Scientist: The surface our nanobody covers is a mostly helical patch, edged by loops, on a PIN domain-containing protein from the Bacteroidota/Chlorobiota group.

The target sequence is: MTVLLDTNVLIDAAVVSRSYHGTAVRLIAAAERDTIDGLVAPTSIATCWYVAHEREDTDPRPLFDLLADVMRLAPMGRSPLRKALQNPGTDDFEDSYLAAAGTSASASAIATRNESDFVSTTLTPYHPLDLVEMLDE

The starting binder is: QLQLVESGGGLVQAGGSMRLSCAASGTFPYNLMGWHRQAPGKQRELVAKILSRLTFYDDSVKGRFTISRDNTKNTVYLQMNSLKVEDTAVYYCAAEKGPRSEPDYWGQGTQVTVSS

Computed backbone of the complex, before any changes:
């Protein structure tokens, strides 16, 4: 299963004090073990830098180094941009572009704490808790 | 069934060093292992976590403590340098599986006492 990680899941993994930190780290561990084909977007990495480093005084570079080894990066080129503009799946353009990029990289699912934001996309949304439980089966 | 056994605790002078070990028995399916500590009269608090080569530390121990892992021995280590009296506590090894940030398995603990 190819799973796109939402931006907040990356932030949760980077910041120890976040309620879903352990769950986010377990999704990355699942990608490391090849239980999922894990996918992240470059825009999510950039936002994770800002939130972790500038807002939370946390260095996310060790996390990014691990992600580079164990995850694929969703290309955010012209084709997914045009798809997001023409057929938005969400009210938030960043989320629409993210979903289109994930779809173009063969994602079938998105791990997100905001499942309702992605219900009209081609990606099946899973809350990270539900996804971890499903993978443990 | 997973069992965690800590070792390496004891008495050490302030400024000294100590290495704790946590041997895991049984299947080792938990990628996320860690150390917690509990000082007298205080709540148990996180010290360090490790997932593969990715490490997380409480601010009070950054730069002094190093968590590491040897998968061939099924063992997690905590190297403690520049120890302070405030580091005096029972240290617990922990493993996480569940959806929350709370550990699912705990060791019995090992006492670390730092004297001035």
């Amino acid at each position: 299963m190819t799973v796109l990680l939402d931006t907040n899941v990356l932030i949760d993994a980077a910041v120890v004090s976040r309620s879903y930190h352990g769950t986010a780290v377990r999704l990355i561990a699942a990608a490391e073990r090849d239980t999922i084909d894990g996918l992240v977007a470059p825009t999510s990495i950039a936002t994770c830098w800002y939130v972790a480093h500038e807002r939370e005084d946390t260095d996310p570079r060790p996390l990014f180094d691990l992600l580079a080894d164990v995850m694929r990066l969703a290309p955010m080129g012209r084709s997914p941009l045009r798809k997001a503009l023409q057929n938005p799946g969400t009210d938030d353009f960043e989320d629409s572009y993210l979903a289109a990029a994930g779809t173009s990289a063969s994602a079938s699912a998105i791990a997100t704490r905001n499942e309702s934001d992605f219900v009209s996309t081609t990606l099946t949304p899973y809350h990270p808790l539900d996804l971890v439980e499903m993978l443990d089966e | 069934q997973l069992q965690l056994v800590e070792s390496g605790g004891g008495l050490v002078q302030a400024g000294g060093s100590m290495r704790l070990s946590c041997a895991a028995s049984g299947t080792f399916p938990y990628n996320l292992m860690g150390w917690h500590r509990q000082a007298p009269g205080k709540q148990r608090e996180l010290v360090a976590k490790i997932l593969s080569r990715l490490t997380f530390y409480d601010d009070s121990v950054k730069g002094r403590f190093t968590i590491s892992r040897d998968n061939t021995k099924n063992t997690v280590y905590l190297q403690m340098n520049s120890l302070k009296v405030e580091d005096t506590a029972v240290y617990y090894c922990a493993a996480e599986k569940g959806p929350r940030s709370e550990p699912d398995y705990w060791g019995q603990g090992t006492q670390v006492t730092v004297s001035s």

How do they meet?

Colleague: Numbering sequentially along each chain, the binder's CDR1 loop lies by target Ala29 and Arg33. CDR2 covers target Val25 and Leu66 and reaches the acidic Asp65 and Asp69, while CDR3 runs past target Ser19, Thr23 and Arg26. All structures and binding changes here are computed predictions, not observations.

Scientist: What comes of swapping binder phenylalanine 56 to leucine, in CDR2?

Colleague: Predicted affinity falls. The ring rests against target Val16, His21 and Val25, and leucine may fill that space poorly, though the variant cannot be placed reliably. Phe56 stays.

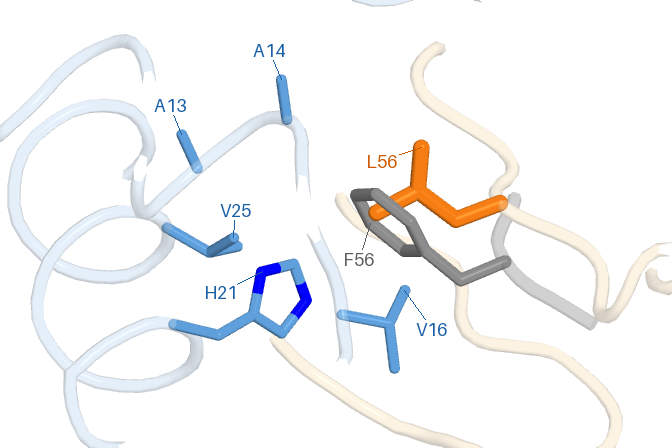
Phenylalanine 56 to leucine, old side chain gray and new orange, with target residues including Val16, His21 and Val25 in blue. These views use one predicted model apiece and draw its polar contacts as dashes; the discussion ignores those that don't recur across predictions.

Scientist: And tyrosine 30 to asparagine, in CDR1?

Colleague: Predicted affinity rises, making this the best design so far. Tyrosine has no stable partner, whereas asparagine lies against target Arg33 and hydrogen-bonds to it, a plausible source of the gain.

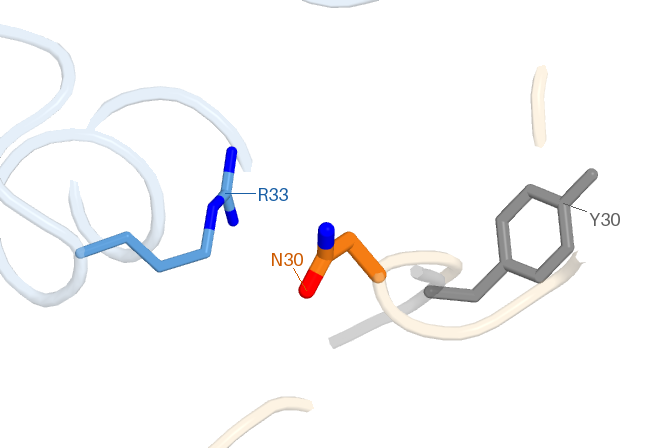
Tyrosine 30 to asparagine, beside target Arg33.

Scientist: What about leucine 51 to valine, in CDR2?

Colleague: Predicted affinity is about level, so leucine remains. The shorter valine keeps target Val25 but loses Arg26 and Ala29. A new hydrogen bond from binder Arg53 to the target's Asp65 backbone may compensate.

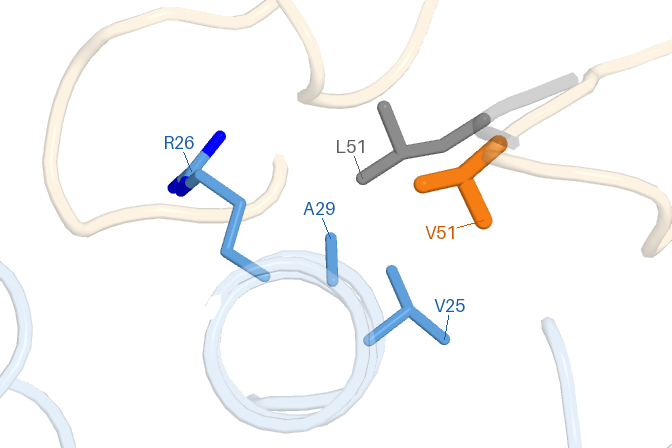
Leucine 51 to valine, with target Val25, Arg26 and Ala29.

Scientist: Suppose we pair asparagine 30 to tryptophan with glycine 98 to tryptophan, in CDR3?

Colleague: Together they are expected to hurt, and neither is kept. Beforehand, binder Asn30 bonds to target Arg33, and the Gly98 backbone to target Arg26. The variant's position is uncertain, and neither swap can be blamed alone.

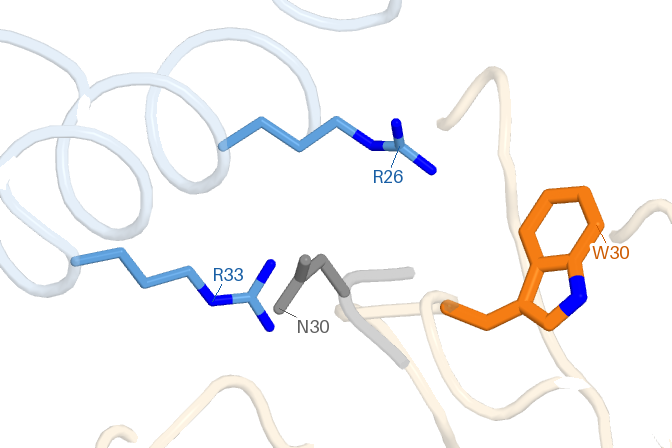
Asparagine 30 to tryptophan, with target Arg26 and Arg33.

Scientist: How about asparagine 31 to threonine in CDR1, with serine 101 to asparagine in CDR3?

Colleague: Predicted affinity increases, and both carry forward. Binder position 31 has no steady contact either way. Ser101 bonds to the target backbone at His21 and Gly22; Asn101 instead bonds to target Ser19 and Thr23 and lies against Ser19 and Tyr20. That may outweigh binder Pro99 losing target Thr23 and Leu129, but neither swap is isolated.

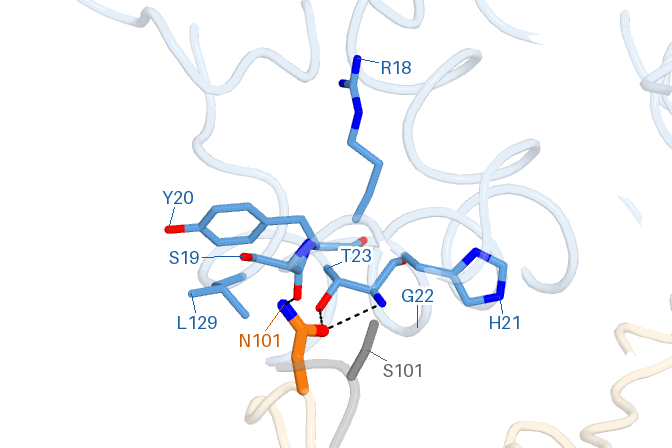
Serine 101 to asparagine, near target Ser19, Tyr20 and Thr23.

Scientist: What does lysine 97 to histidine do in CDR3?

Colleague: Predicted affinity hardly moves, and lysine stays. Both residues bond to target Arg26 through their backbone, which may explain the tolerance.

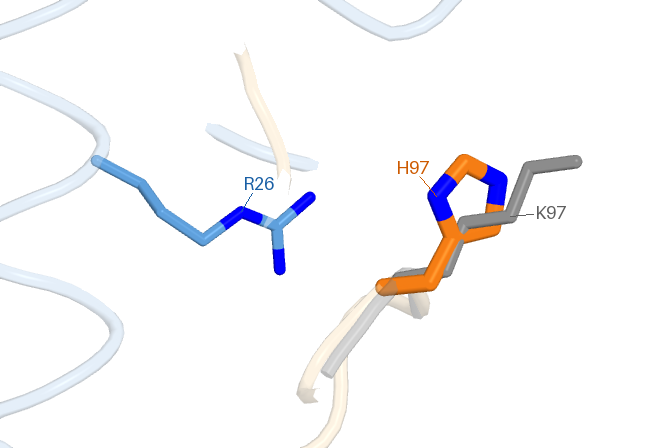
Lysine 97 to histidine, beside target Arg26.

Scientist: And next door, glutamate 96 to histidine?

Colleague: Predicted affinity falls sharply, so glutamate remains. It only grazes target Gly22 and Arg26, and histidine only Arg26, while binder Asn30 loses its contact with that arginine. Such light contacts explain little, but removing a negative charge near arginine could matter.

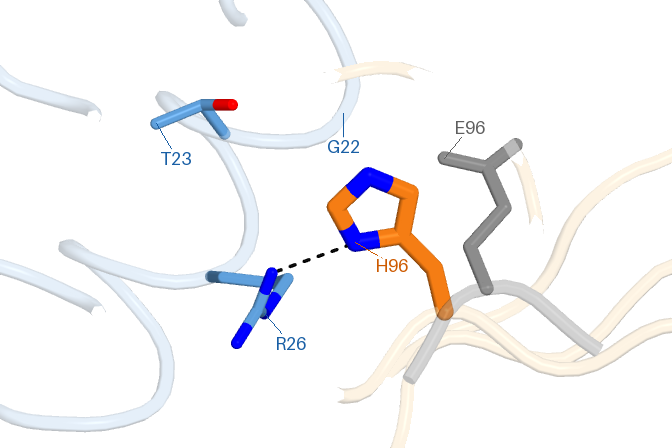
Glutamate 96 to histidine, with target Gly22, Thr23 and Arg26.

Scientist: What about asparagine 30 to tryptophan by itself?

Colleague: This swap is expected to help, and it joins the best design so far. By now Asn30 rests only on target Arg26. Tryptophan lies against target Glu32 and Arg33, whose side-chain carbons probably suit a broad ring. That casts suspicion on binder Trp98 in the earlier pair, although the surrounding design has changed.

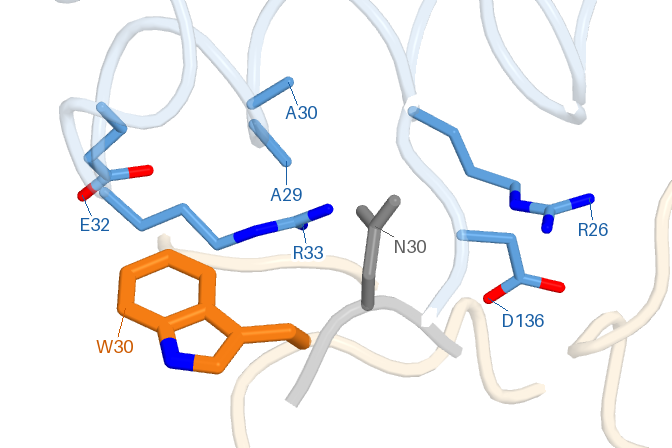
Asparagine 30 to tryptophan, near target Arg26, Glu32 and Arg33.

Scientist: How does lysine 97 to proline fare?

Colleague: Predicted affinity decreases greatly, and the swap is dropped. The backbone bond to target Arg26 survives, but binder Asn101 loses a bond to target Thr23, and binder Leu32 leaves target Gly22. Proline's rigid ring may distort the loop in a way histidine does not.

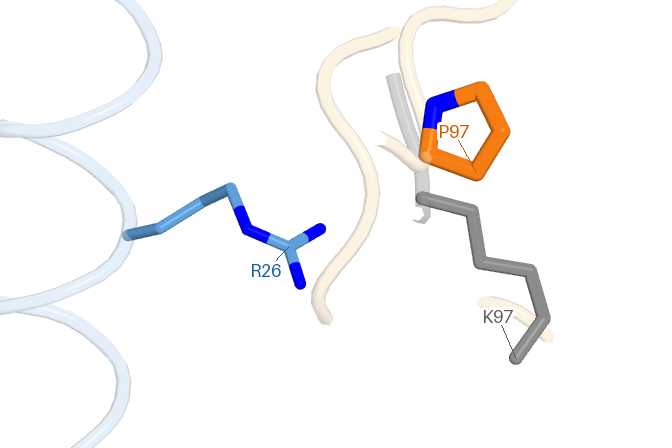
Lysine 97 to proline, beside target Arg26.

Scientist: And arginine 100 to tyrosine, also in CDR3?

Colleague: Predicted affinity falls, so arginine stays. It brushes target Arg26 and Leu129, tyrosine brushes only Arg26, and binder Leu32 loses target Gly22. These small changes offer no clear explanation.

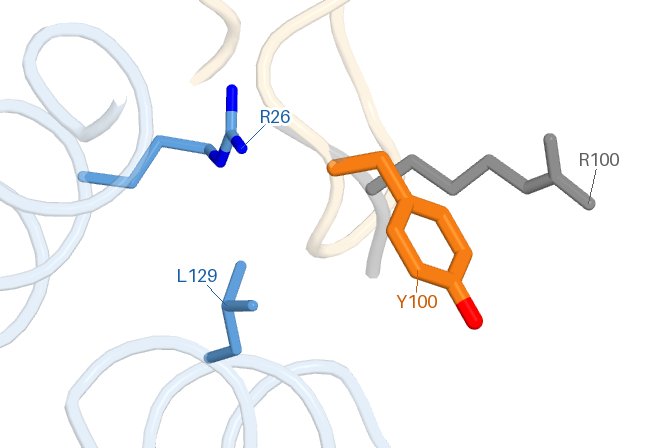
Arginine 100 to tyrosine, with target Arg26 and Leu129.

Scientist: What happens with leucine 32 to histidine, in CDR1?

Colleague: It is expected to hurt badly and is set aside. Leucine sits on target Gly22 and Arg26, histidine on Gly22 and Val25. Despite some new contacts, binder Phe56 loses target Val25 and binder Trp30 loses target Glu32, suggesting that the polar ring unsettles its neighbours.

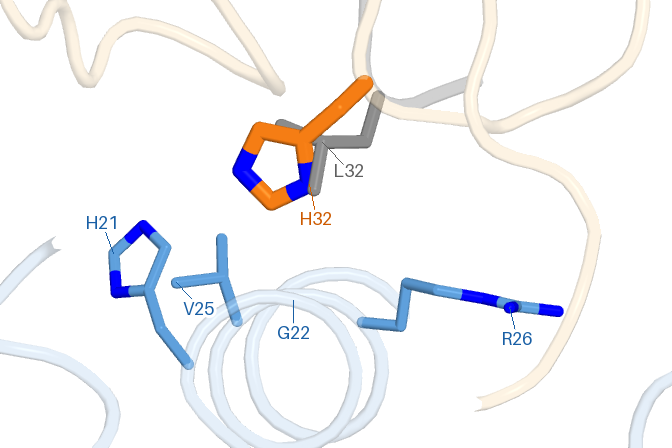
Leucine 32 to histidine, near target Gly22, Val25 and Arg26.

Scientist: Take glycine 98 to aspartate with arginine 100 to phenylalanine. What then?

Colleague: Predicted affinity falls steeply, and neither carries forward. Asp98 keeps the backbone bond to target Arg26, while Phe100 trades arginine's light contacts for another with target Glu133. Binder Asn101 loses its bonds to target Thr23, so the loop may shift, through either swap or both.

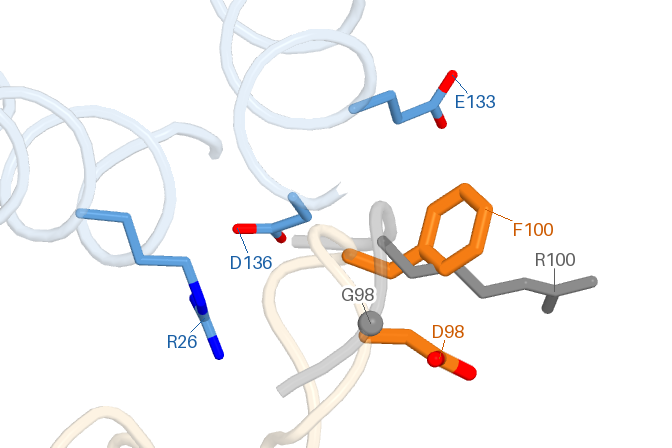
Glycine 98 to aspartate and arginine 100 to phenylalanine, with target Arg26, Glu133 and Asp136.

Scientist: And leucine 54 to isoleucine, in CDR2?

Colleague: There is a large decrease in predicted affinity, so leucine stays. It nestles against target Leu63 and Leu66, whereas isoleucine exchanges Leu63 for Val25 and Ile28. Binder Trp30, Leu32 and Arg53 also lose contacts, though others form. Both side chains are hydrophobic, so branching nearer the backbone may be the problem.

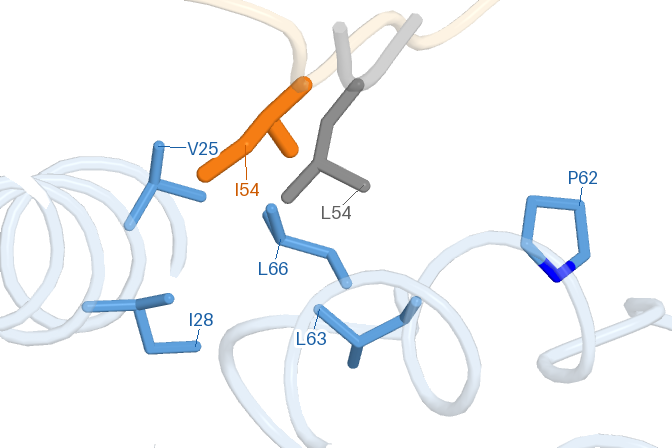
Leucine 54 to isoleucine, near target Val25, Ile28, Leu63 and Leu66.

Scientist: What about asparagine 101 to leucine?

Colleague: Predicted affinity rises, and leucine enters the best design so far. It gives up hydrogen bonds to target Ser19 and Thr23, keeps Tyr20 and adds Leu129. Burying nonpolar surface seems worth more here than bonds that water can also supply.

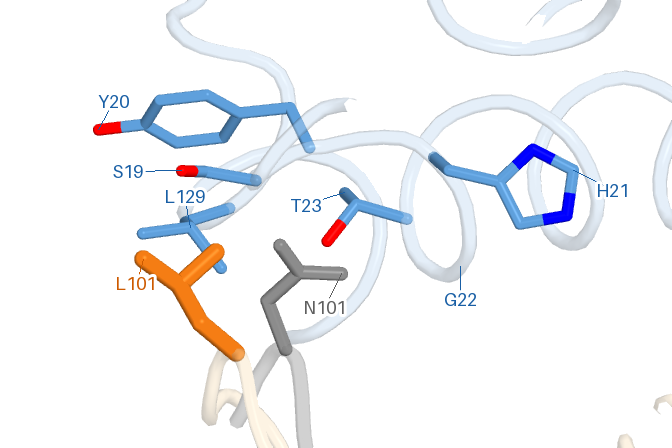
Asparagine 101 to leucine, near target Ser19, Tyr20, Thr23 and Leu129.

Scientist: How do leucine 32 to tyrosine and leucine 101 to histidine fare together?

Colleague: Predicted affinity decreases sharply, and both leucines remain. Larger, more polar rings may fit poorly against target Gly22 and Arg26 at one site, or Tyr20 and Leu129 at the other. With no dependable structure for the variant, that is conjecture.

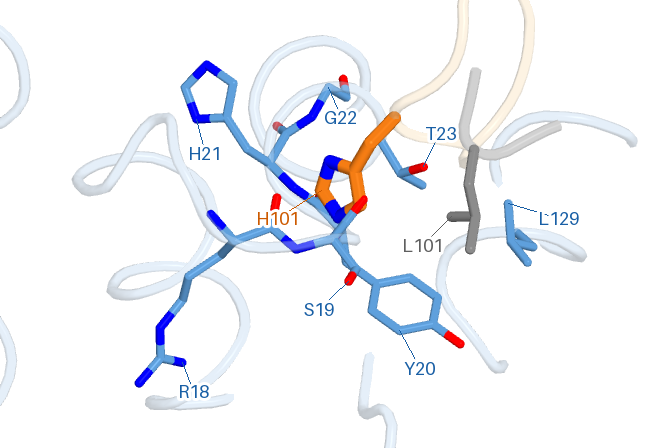
Leucine 101 to histidine, overlaid on the earlier design's pose near target Tyr20 and Leu129.

Scientist: And tyrosine 57 to phenylalanine, in CDR2?

Colleague: Predicted affinity is essentially unchanged, so tyrosine stays. Either ring only skims target Val16, suggesting the hydroxyl contributes little.

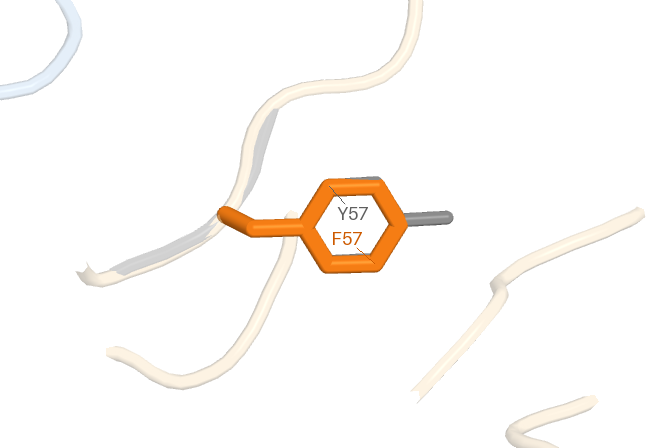
Tyrosine 57 to phenylalanine, with no target residue near enough to draw.

Scientist: What does arginine 53 to histidine do in that loop?

Colleague: It is expected to hurt greatly, and arginine is retained. Arg53 forms salt bridges with target Asp65 and Asp69, bonds to the Asp65 backbone and leans on Leu66. Histidine, shorter and mostly neutral, probably cannot do the same, although this variant's placement is unresolved.

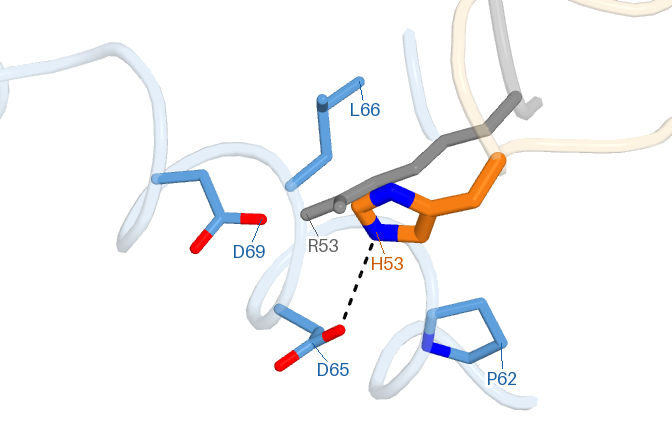
Arginine 53 to histidine, near target Asp65, Leu66 and Asp69.

Scientist: And arginine 53 to asparagine with leucine 101 to valine?

Colleague: Predicted affinity falls a long way, so neither is kept. No trustworthy arrangement emerges. Asparagine lacks the charge for the target's aspartates, and valine may not span target Tyr20 and Leu129, but their effects cannot be separated.

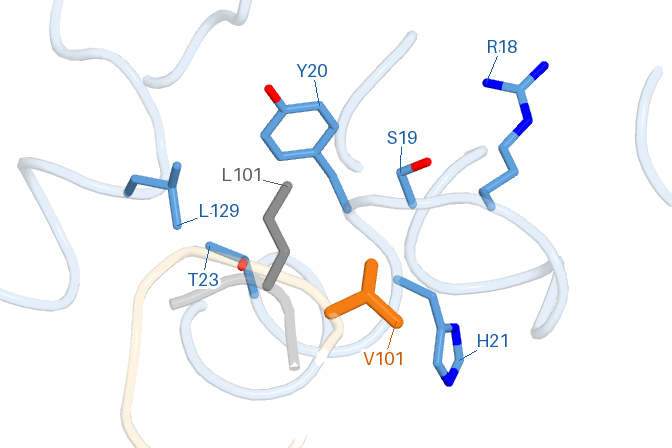
Leucine 101 to valine, overlaid on the earlier design's pose near target Tyr20 and Leu129.

Scientist: Which design is best overall?

Colleague: The one carrying Trp30, Thr31 and Leu101, with predicted affinity far above the start and a confidently modelled interface.

Its sequence is: QLQLVESGGGLVQAGGSMRLSCAASGTFPWTLMGWHRQAPGKQRELVAKILSRLTFYDDSVKGRFTISRDNTKNTVYLQMNSLKVEDTAVYYCAAEKGPRLEPDYWGQGTQVTVSS

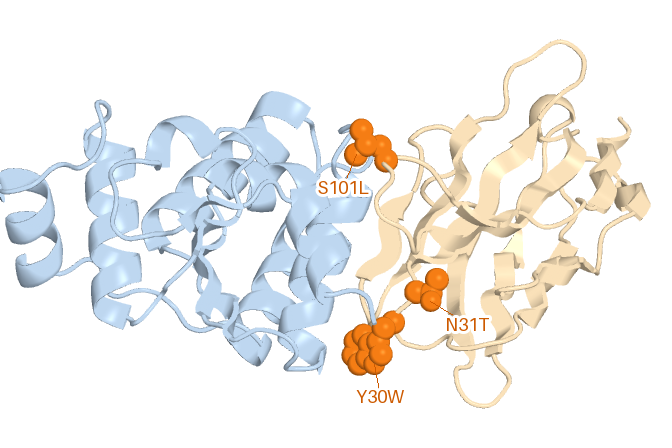
The final complex, target pale blue and binder pale orange, with side chains that differ from the start as orange spheres.

Scientist: So what does this target want from a binder?

Colleague: The predictions favor a hydrophobic centre: binder Leu32 against target Gly22 and Arg26, binder Leu54 against target Leu63 and Leu66, and the binder's aromatic Phe56 against target Val16, His21 and Val25. Beside it, they favor a long, positive Arg53 facing the target's aspartates, and binder Ser52 retains a hydrogen bond to target Glu32. At the edges, they prefer the binder's broad Trp30 over target Ala29, Glu32 and Arg33, and its nonpolar Leu101 against target Tyr20 and Leu129.

The backbone of binder Lys97 and Gly98 holds target Arg26, and binder Glu96 and Arg100 appear worth keeping despite their light contacts. Valine at 51, phenylalanine at 57 and histidine at 97 are tolerated in the binder. The predictions argue against proline at 97, histidine at 32 or 53, and even the seemingly mild isoleucine at 54 or leucine at 56.